The starting design is a 75-residue, three-helix minibinder that lays its first and third helices against a mostly helical patch of an antibiotic biosynthesis monooxygenase from Yinghuangia.

Target: MSEKTTTKTLILNVELRALPEAADQVRETLDALTGPSRAEAGCRGYQQYVDPYDPTRFSIIEEWDDQAALDYHFTTEHFLIAKKVLDVALAEPFRLRFLEDRS

Starting binder: SKEIEKLIKEVIELFDELEELAEAKDNEKMVEVKEEIIERAEEAAENIDPKNDEEEISVAKLIIIAANLLKKKLQ

Computed backbone of the complex, before any changes:
């Protein structure tokens, strides 16, 4: 009867700032992450962006079914290896923020 | 393929070891471990096959990216 079904997906933004000398490697890492991440059963969206005025700055908008889906993502081999690259290629730890859809 | 899966696991373990060595400030062993990661990445590049599933191909590419970054820092 109810037309309203509230879906509690997780929406997040990841902000990354590469060391200037590693910006290409960070971009390539995010490129390599995108396909496998989108293929995860719990992934509803995964899209990367780069700042056209600063090629060291990247962002990802991600959407996951729930916390369990996101937790699983953090255990995947593609994430684990990417994290190792990012740990040495980023100028600072990436920043993860959860977002809320107010519509 | 089991060859790529084995290399992936080995590289993950080597990175964990590198983090421990960095905390211990064991610079000589860090160099050795970095060189081993590079060797495994070269082996992964030789073993990539179009028949591998896309996950294996993507992870192999990530390993190669990591090795290239480590090479730049060793120069």
């Amino acid at each position: 009867m109810s037309e309203k079904t509230t879906t509690k997906t997780l929406i997040l933004n990841v902000e990354l700032r590469a060391l200037p000398e590693a910006a290409d490697q960070v971009r390539e890492t995010l490129d390599a992450l995108t396909g496998p991440s989108r293929a995860e059963a719990g992934c509803r969206g995964y899209q990367q962006y780069v700042d056209p005025y600063d090629p060291t700055r990247f962002s990802i908008i991600e959407e996951w079914d729930d916390q369990a889906a996101l937790d699983y993502h953090f255990t995947t081999e593609h994430f684990l290896i990417a994290k190792k690259v990012l740990d040495v290629a980023l100028a600072e730890p990436f920043r993860l923020r959860f977002l809320e859809d107010r519509s | 393929s089991k060859e790529i899966e084995k290399l992936i696991k080995e590289v993950i373990e080597l990175f964990d070891e590198l983090e421990e060595l960095a905390e211990a400030k064991d610079n000589e062993k860090m160099v050795e471990v970095k060189e081993e990661i590079i060797e495994r990445a070269e082996e992964a590049a030789e073993n990539i096959d179009p028949k591998n599933d896309e996950e294996e191909i993507s992870v192999a590419k990530l390993i190669i990216i990591a090795a290239n970054l480590l090479k730049k820092k060793l120069q």

On the binder's third helix, L62 nestles among target T29, A32, H78, I81 and A82, and E55 hydrogen-bonds to target H78. On its first helix, F15 lies against target K84, which also forms salt bridges with binder D16 and E19. All structures and binding effects here are predictions, not experimental findings.

## Mutant 1: I12L and L70F

Binder I12 rests on target I81, while L70 has no steady partner. Predicted binding improves, and this mutant becomes the baseline. L12 reaches target L80 as well as I81, F70 grazes target V88, and binder S58 gains a hydrogen bond to the backbone of target A32. Broader hydrophobic coverage may explain the gain, but neither mutation can be credited alone.

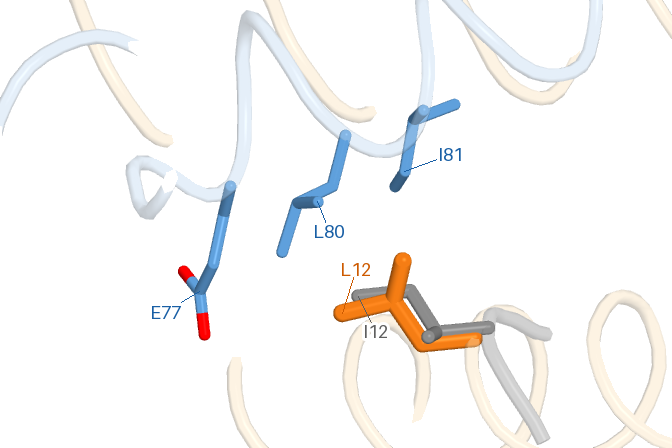
I12L beside target E77, L80 and I81, with the old side chain gray, the new one orange and target residues blue. Here and below, any dashes link polar atoms that lie close in one sampled model; only those that persist from model to model count as bonds in the text.

## Mutant 2: F15V and E54R

Binder F15 lies along target K84, and E54 sits against target G35. The mutant shows much poorer predicted binding. V15 still touches K84, but R54 finds no stable contact, and binder E55 loses its hydrogen bonds to target H78. Either mutation could be responsible.

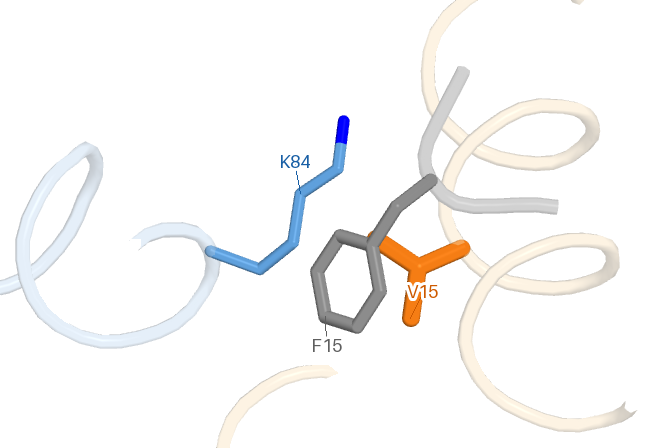
F15V beside target K84.

## Mutant 3: F15L

Here only the ring against target K84 is replaced. There is reason to expect weaker binding. L15 keeps that contact, but binder E55 again loses its bonds to target H78. A broad aromatic face may support the lysine's aliphatic stem better than leucine does.

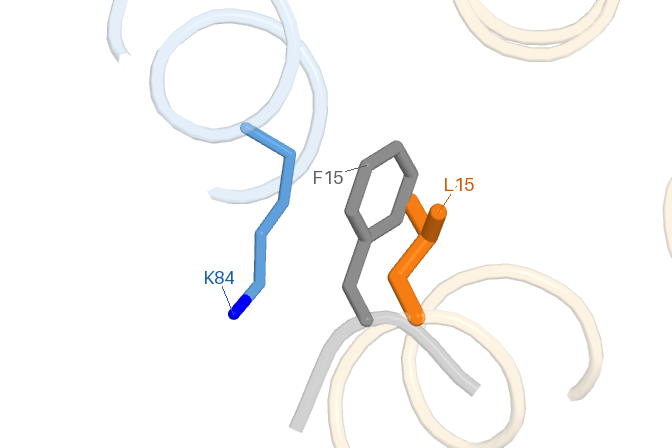
F15L beside target K84.

## Mutant 4: E55D and I63V

Binder E55 hydrogen-bonds to both the side chain and backbone of target H78, and I63 touches target I81. After these mutations, computed affinity is much lower. D55 rests on target P36 instead, and although V63 keeps I81, binder V59 slips off target E77 and I81. Aspartate is probably too short to reach H78, though the smaller valine may share the blame.

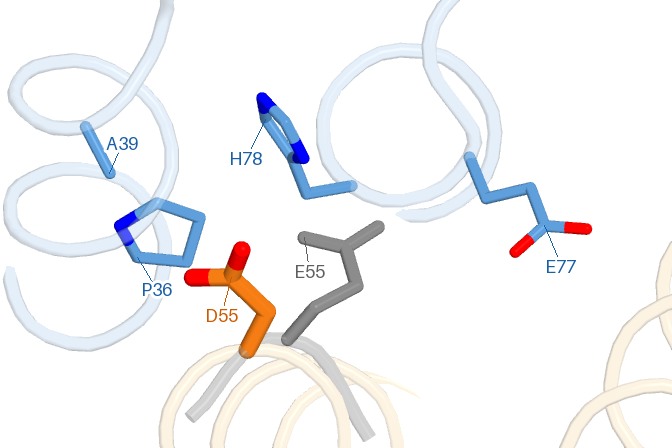
E55D with target P36, A39, E77 and H78.

## Mutant 5: E19D and L69N

Binder E19 pairs with target K84 but lies near the like-charged target D87. In the baseline, L69 touches target Q25 and A89. With both replaced, predicted binding stays about the same, and the baseline is kept. D19 retains the salt bridge without crowding D87, and N69 hydrogen-bonds to Q25. These gains may offset binder E55's lost bonds to target H78.

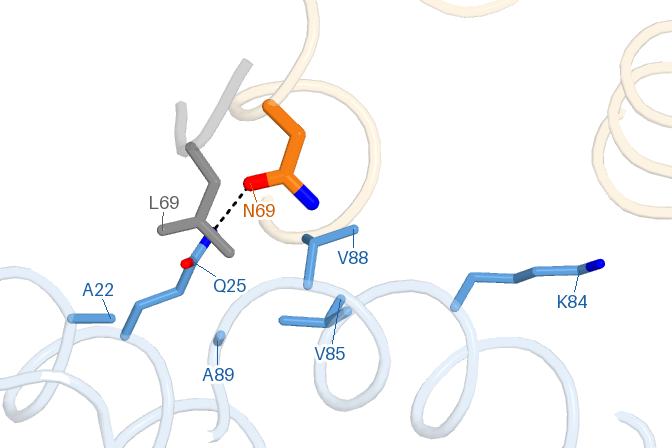
L69N among target A22, Q25, K84, V85, V88 and A89.

## Mutant 6: L69F

The leucine touching target Q25 and A89 now becomes aromatic. On this prediction, binding would be much weaker. F69 adds target A22 and V88 to its neighbors, but binder K72 loses its hydrogen bond to the backbone of target E21. The ring may be too bulky for this edge of the site.

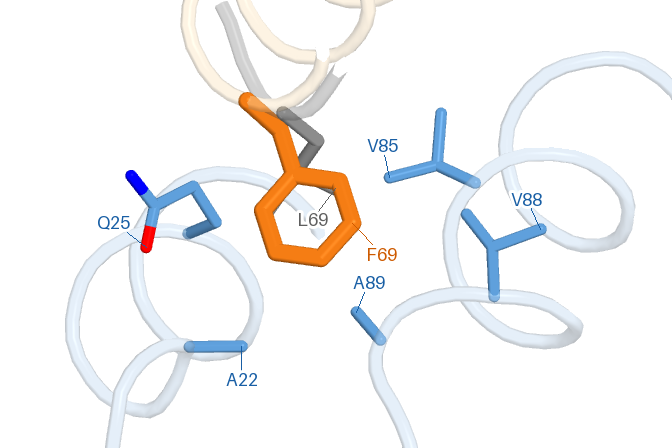
L69F among target A22, Q25, V85, V88 and A89.

## Mutant 7: F15V and I63A

Binder F15 and I63 cover target K84 and I81, respectively. Predicted binding is reduced. Both smaller side chains only brush their partners, and binder E55 and K72 lose hydrogen bonds to the target backbone. A new salt bridge from binder K73 to target E21 apparently cannot make up for the thinner packing.

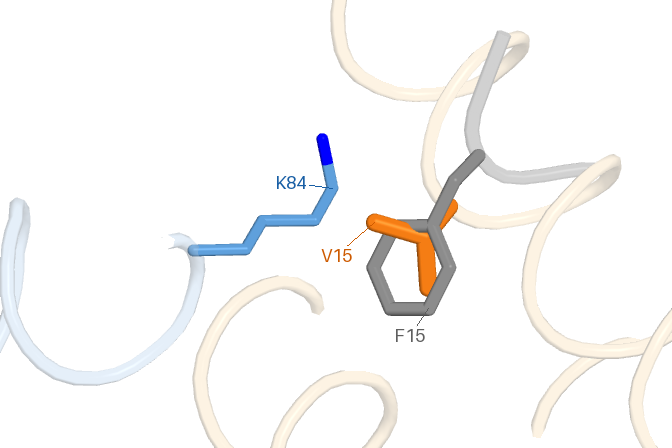
F15V beside target K84, with the old binder superposed on the new pose.

## Mutant 8: E54T

Binder E54 rests on target G35. The E54T mutant shows poorer modelled binding. T54 makes no lasting contact, and binder S58 loses its bond to the backbone of target A32. Threonine likely lacks the reach, and its branching is less suited to a helix.

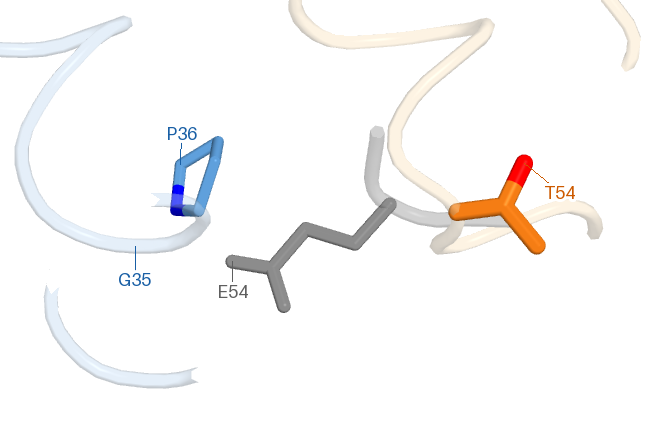
E54T near target G35 and P36.

## Mutant 9: L62F

Binder L62 occupies the hollow formed by target T29, A32, H78, I81 and A82. With phenylalanine there, binding is expected to be much weaker. The mutant cannot be placed reliably on the target, so its contacts are unknown. The hollow is probably too tight for a rigid ring.

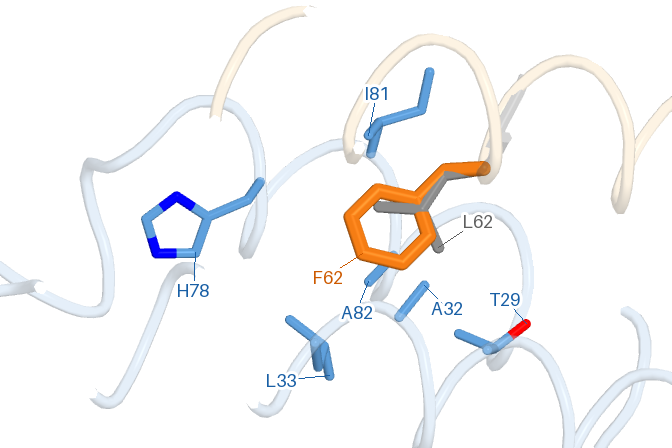
L62F with target T29, A32, L33, H78, I81 and A82.

## Mutant 10: F15R and L62W

These mutations replace the binder's ring on target K84 and its leucine in the central hollow. Computed affinity is much lower, and again no trustworthy binding arrangement emerges. Tryptophan presumably overfills the hollow, while arginine would bring positive charge next to K84. Their effects cannot be separated.

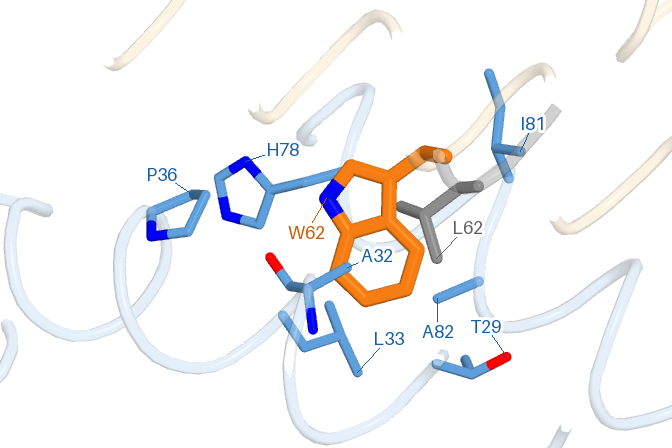
L62W, superposed on the earlier design's pose, with target T29, A32, L33, P36, H78, I81 and A82.

## Mutant 11: I63M

Binder I63 leans on target I81. With methionine in its place, binding should strengthen greatly in the model, and this becomes the baseline, carrying I12L and L70F with it. M63 touches the same residue, so the contacts alone do not explain the gain. A flexible, unbranched chain may fit I81 more closely and sit more comfortably in the helix.

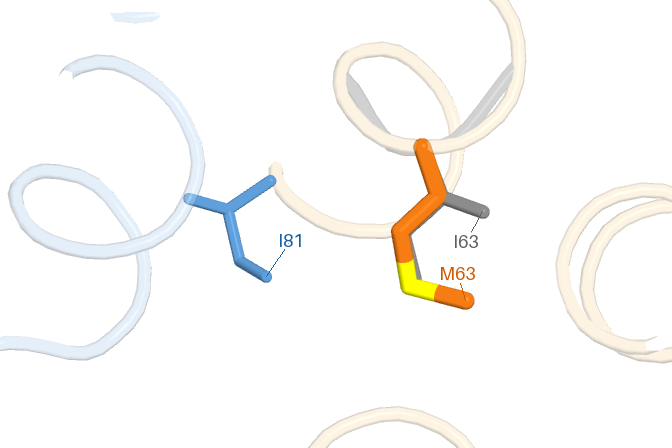
I63M beside target I81.

## Mutant 12: F15L and E54A

In the new baseline, binder F15 still lies on target K84, and E54 touches target G35 and P36. On this prediction, the pair would make binding much weaker. L15 keeps K84, but A54 falls out of contact, binder V59 leaves target I81, and binder E55 loses its bond to the backbone of target H78. Both truncations may loosen the fit.

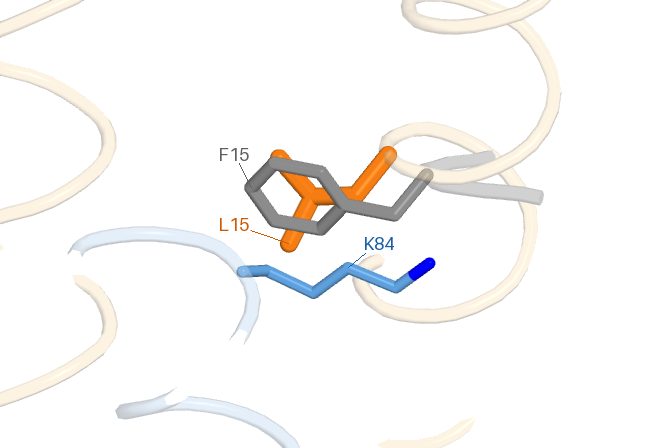
F15L, from the double mutant, beside target K84.

## Mutant 13: L69F

This mutation is revisited alongside M63, with binder L69 now touching only target Q25. Predicted binding is reduced. F69 spreads onto target A22 and V88, while binder K72 loses a hydrogen bond, this time to Q25. Again, the extra bulk seems to cost a neighboring polar contact.

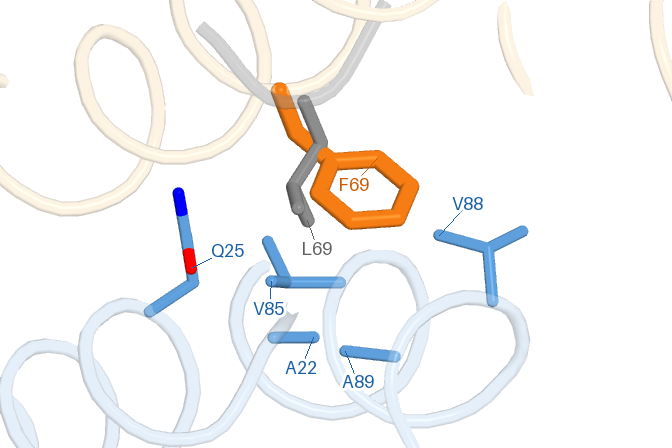
L69F with target A22, Q25, V85, V88 and A89.

## Mutant 14: F15L and V59T

Binder F15 covers target K84, and V59 fits against target E77, H78 and I81. The mutant shows much poorer computed binding. L15 stays on K84, T59 keeps only I81, and binder K72 loses its bond to target Q25. A hydroxyl may be unwelcome in this packed spot, but its effect is entangled with that of F15L.

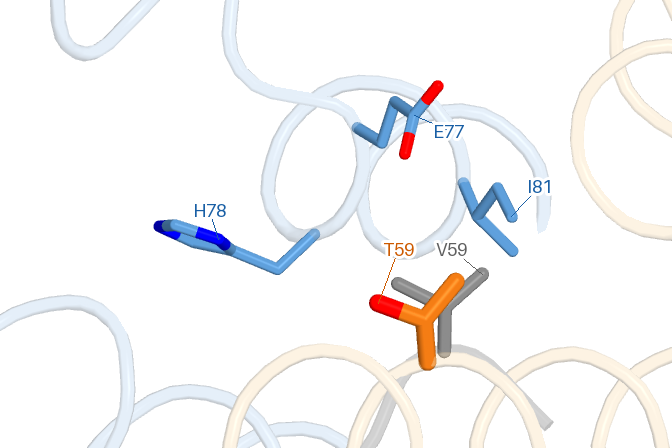
V59T with target E77, H78 and I81.

## Mutant 15: F15L

The ring on target K84 is now the only change to the M63 baseline. There is reason to expect much weaker binding. L15 still touches K84 and no contact disappears, suggesting that the extent of the packing matters. This mutation could by itself account for the losses in mutants 12 and 14.

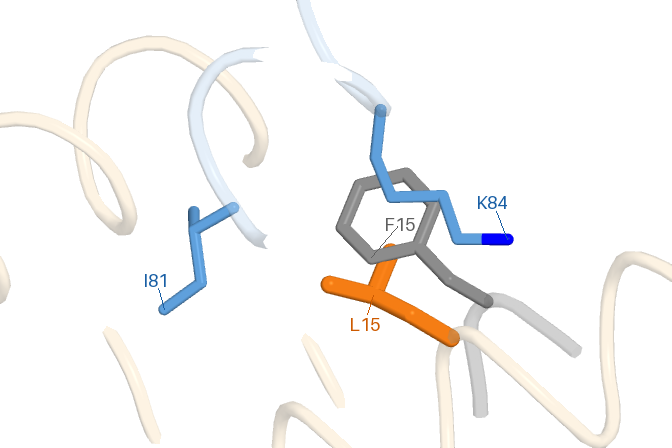
F15L with target I81 and K84.

## Mutant 16: F15L and M30Q

Binder F15 contacts target K84, whereas M30, on the second helix, has no steady contact with the target. After these mutations, predicted affinity is lower. L15 remains on K84, Q30 stays clear of the interface, and binder K72 loses its bond to target Q25. The drop is smaller than with F15L alone, for reasons the contacts do not reveal.

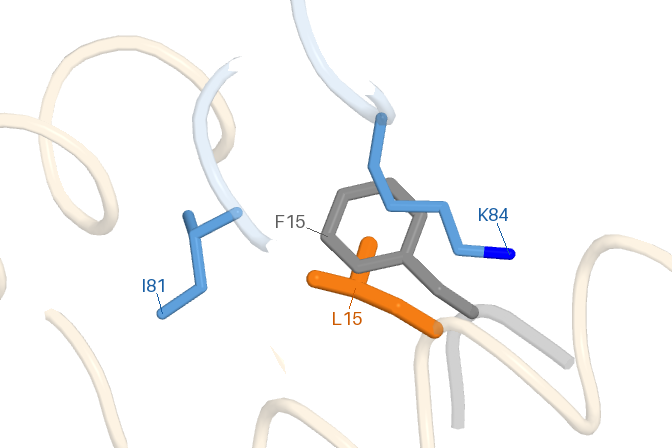
F15L, paired here with M30Q, beside target I81 and K84.

## What the predictions favor

The best design is mutant 11, combining I12L, L70F and I63M. It has a confidently modelled interface and is predicted to bind far better than the start.

Final binder: SKEIEKLIKEVLELFDELEELAEAKDNEKMVEVKEEIIERAEEAAENIDPKNDEEEISVAKLMIIAANLFKKKLQ

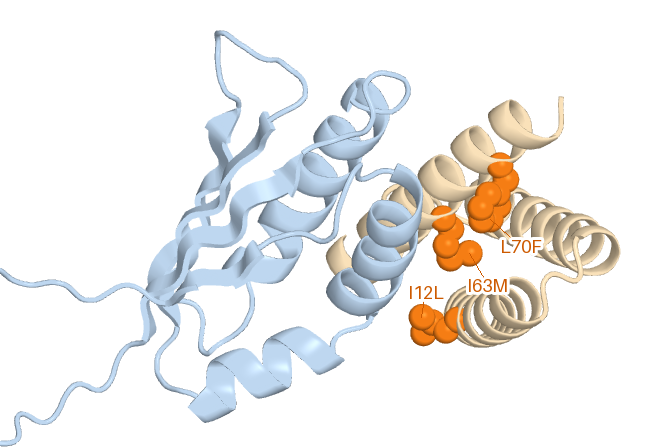
The final complex, with the target pale blue, the binder pale orange and side chains that differ from the start as orange spheres.

The predictions favor a closely fitted hydrophobic core around target I81. On the binder, that means leucine at 62, valine at 59 and, above all among the changes tried, methionine at 63. Leucine at 12 and phenylalanine at 70 help as a pair. Target K84 prefers phenylalanine at binder position 15, with acidic partners at 16 and 19.

Around this core, the models favor glutamate at binder position 54 to reach target G35 and P36, and at 55 to hydrogen-bond with target H78. Binder S58 and K72 add hydrogen bonds to target A32, E21 and Q25. Position 69 accepts leucine, or asparagine when tested with E19D. The changes to avoid are aromatic rings at 62 or 69, a smaller side chain at 15 or 54, and probably any shortening at 55 or 63.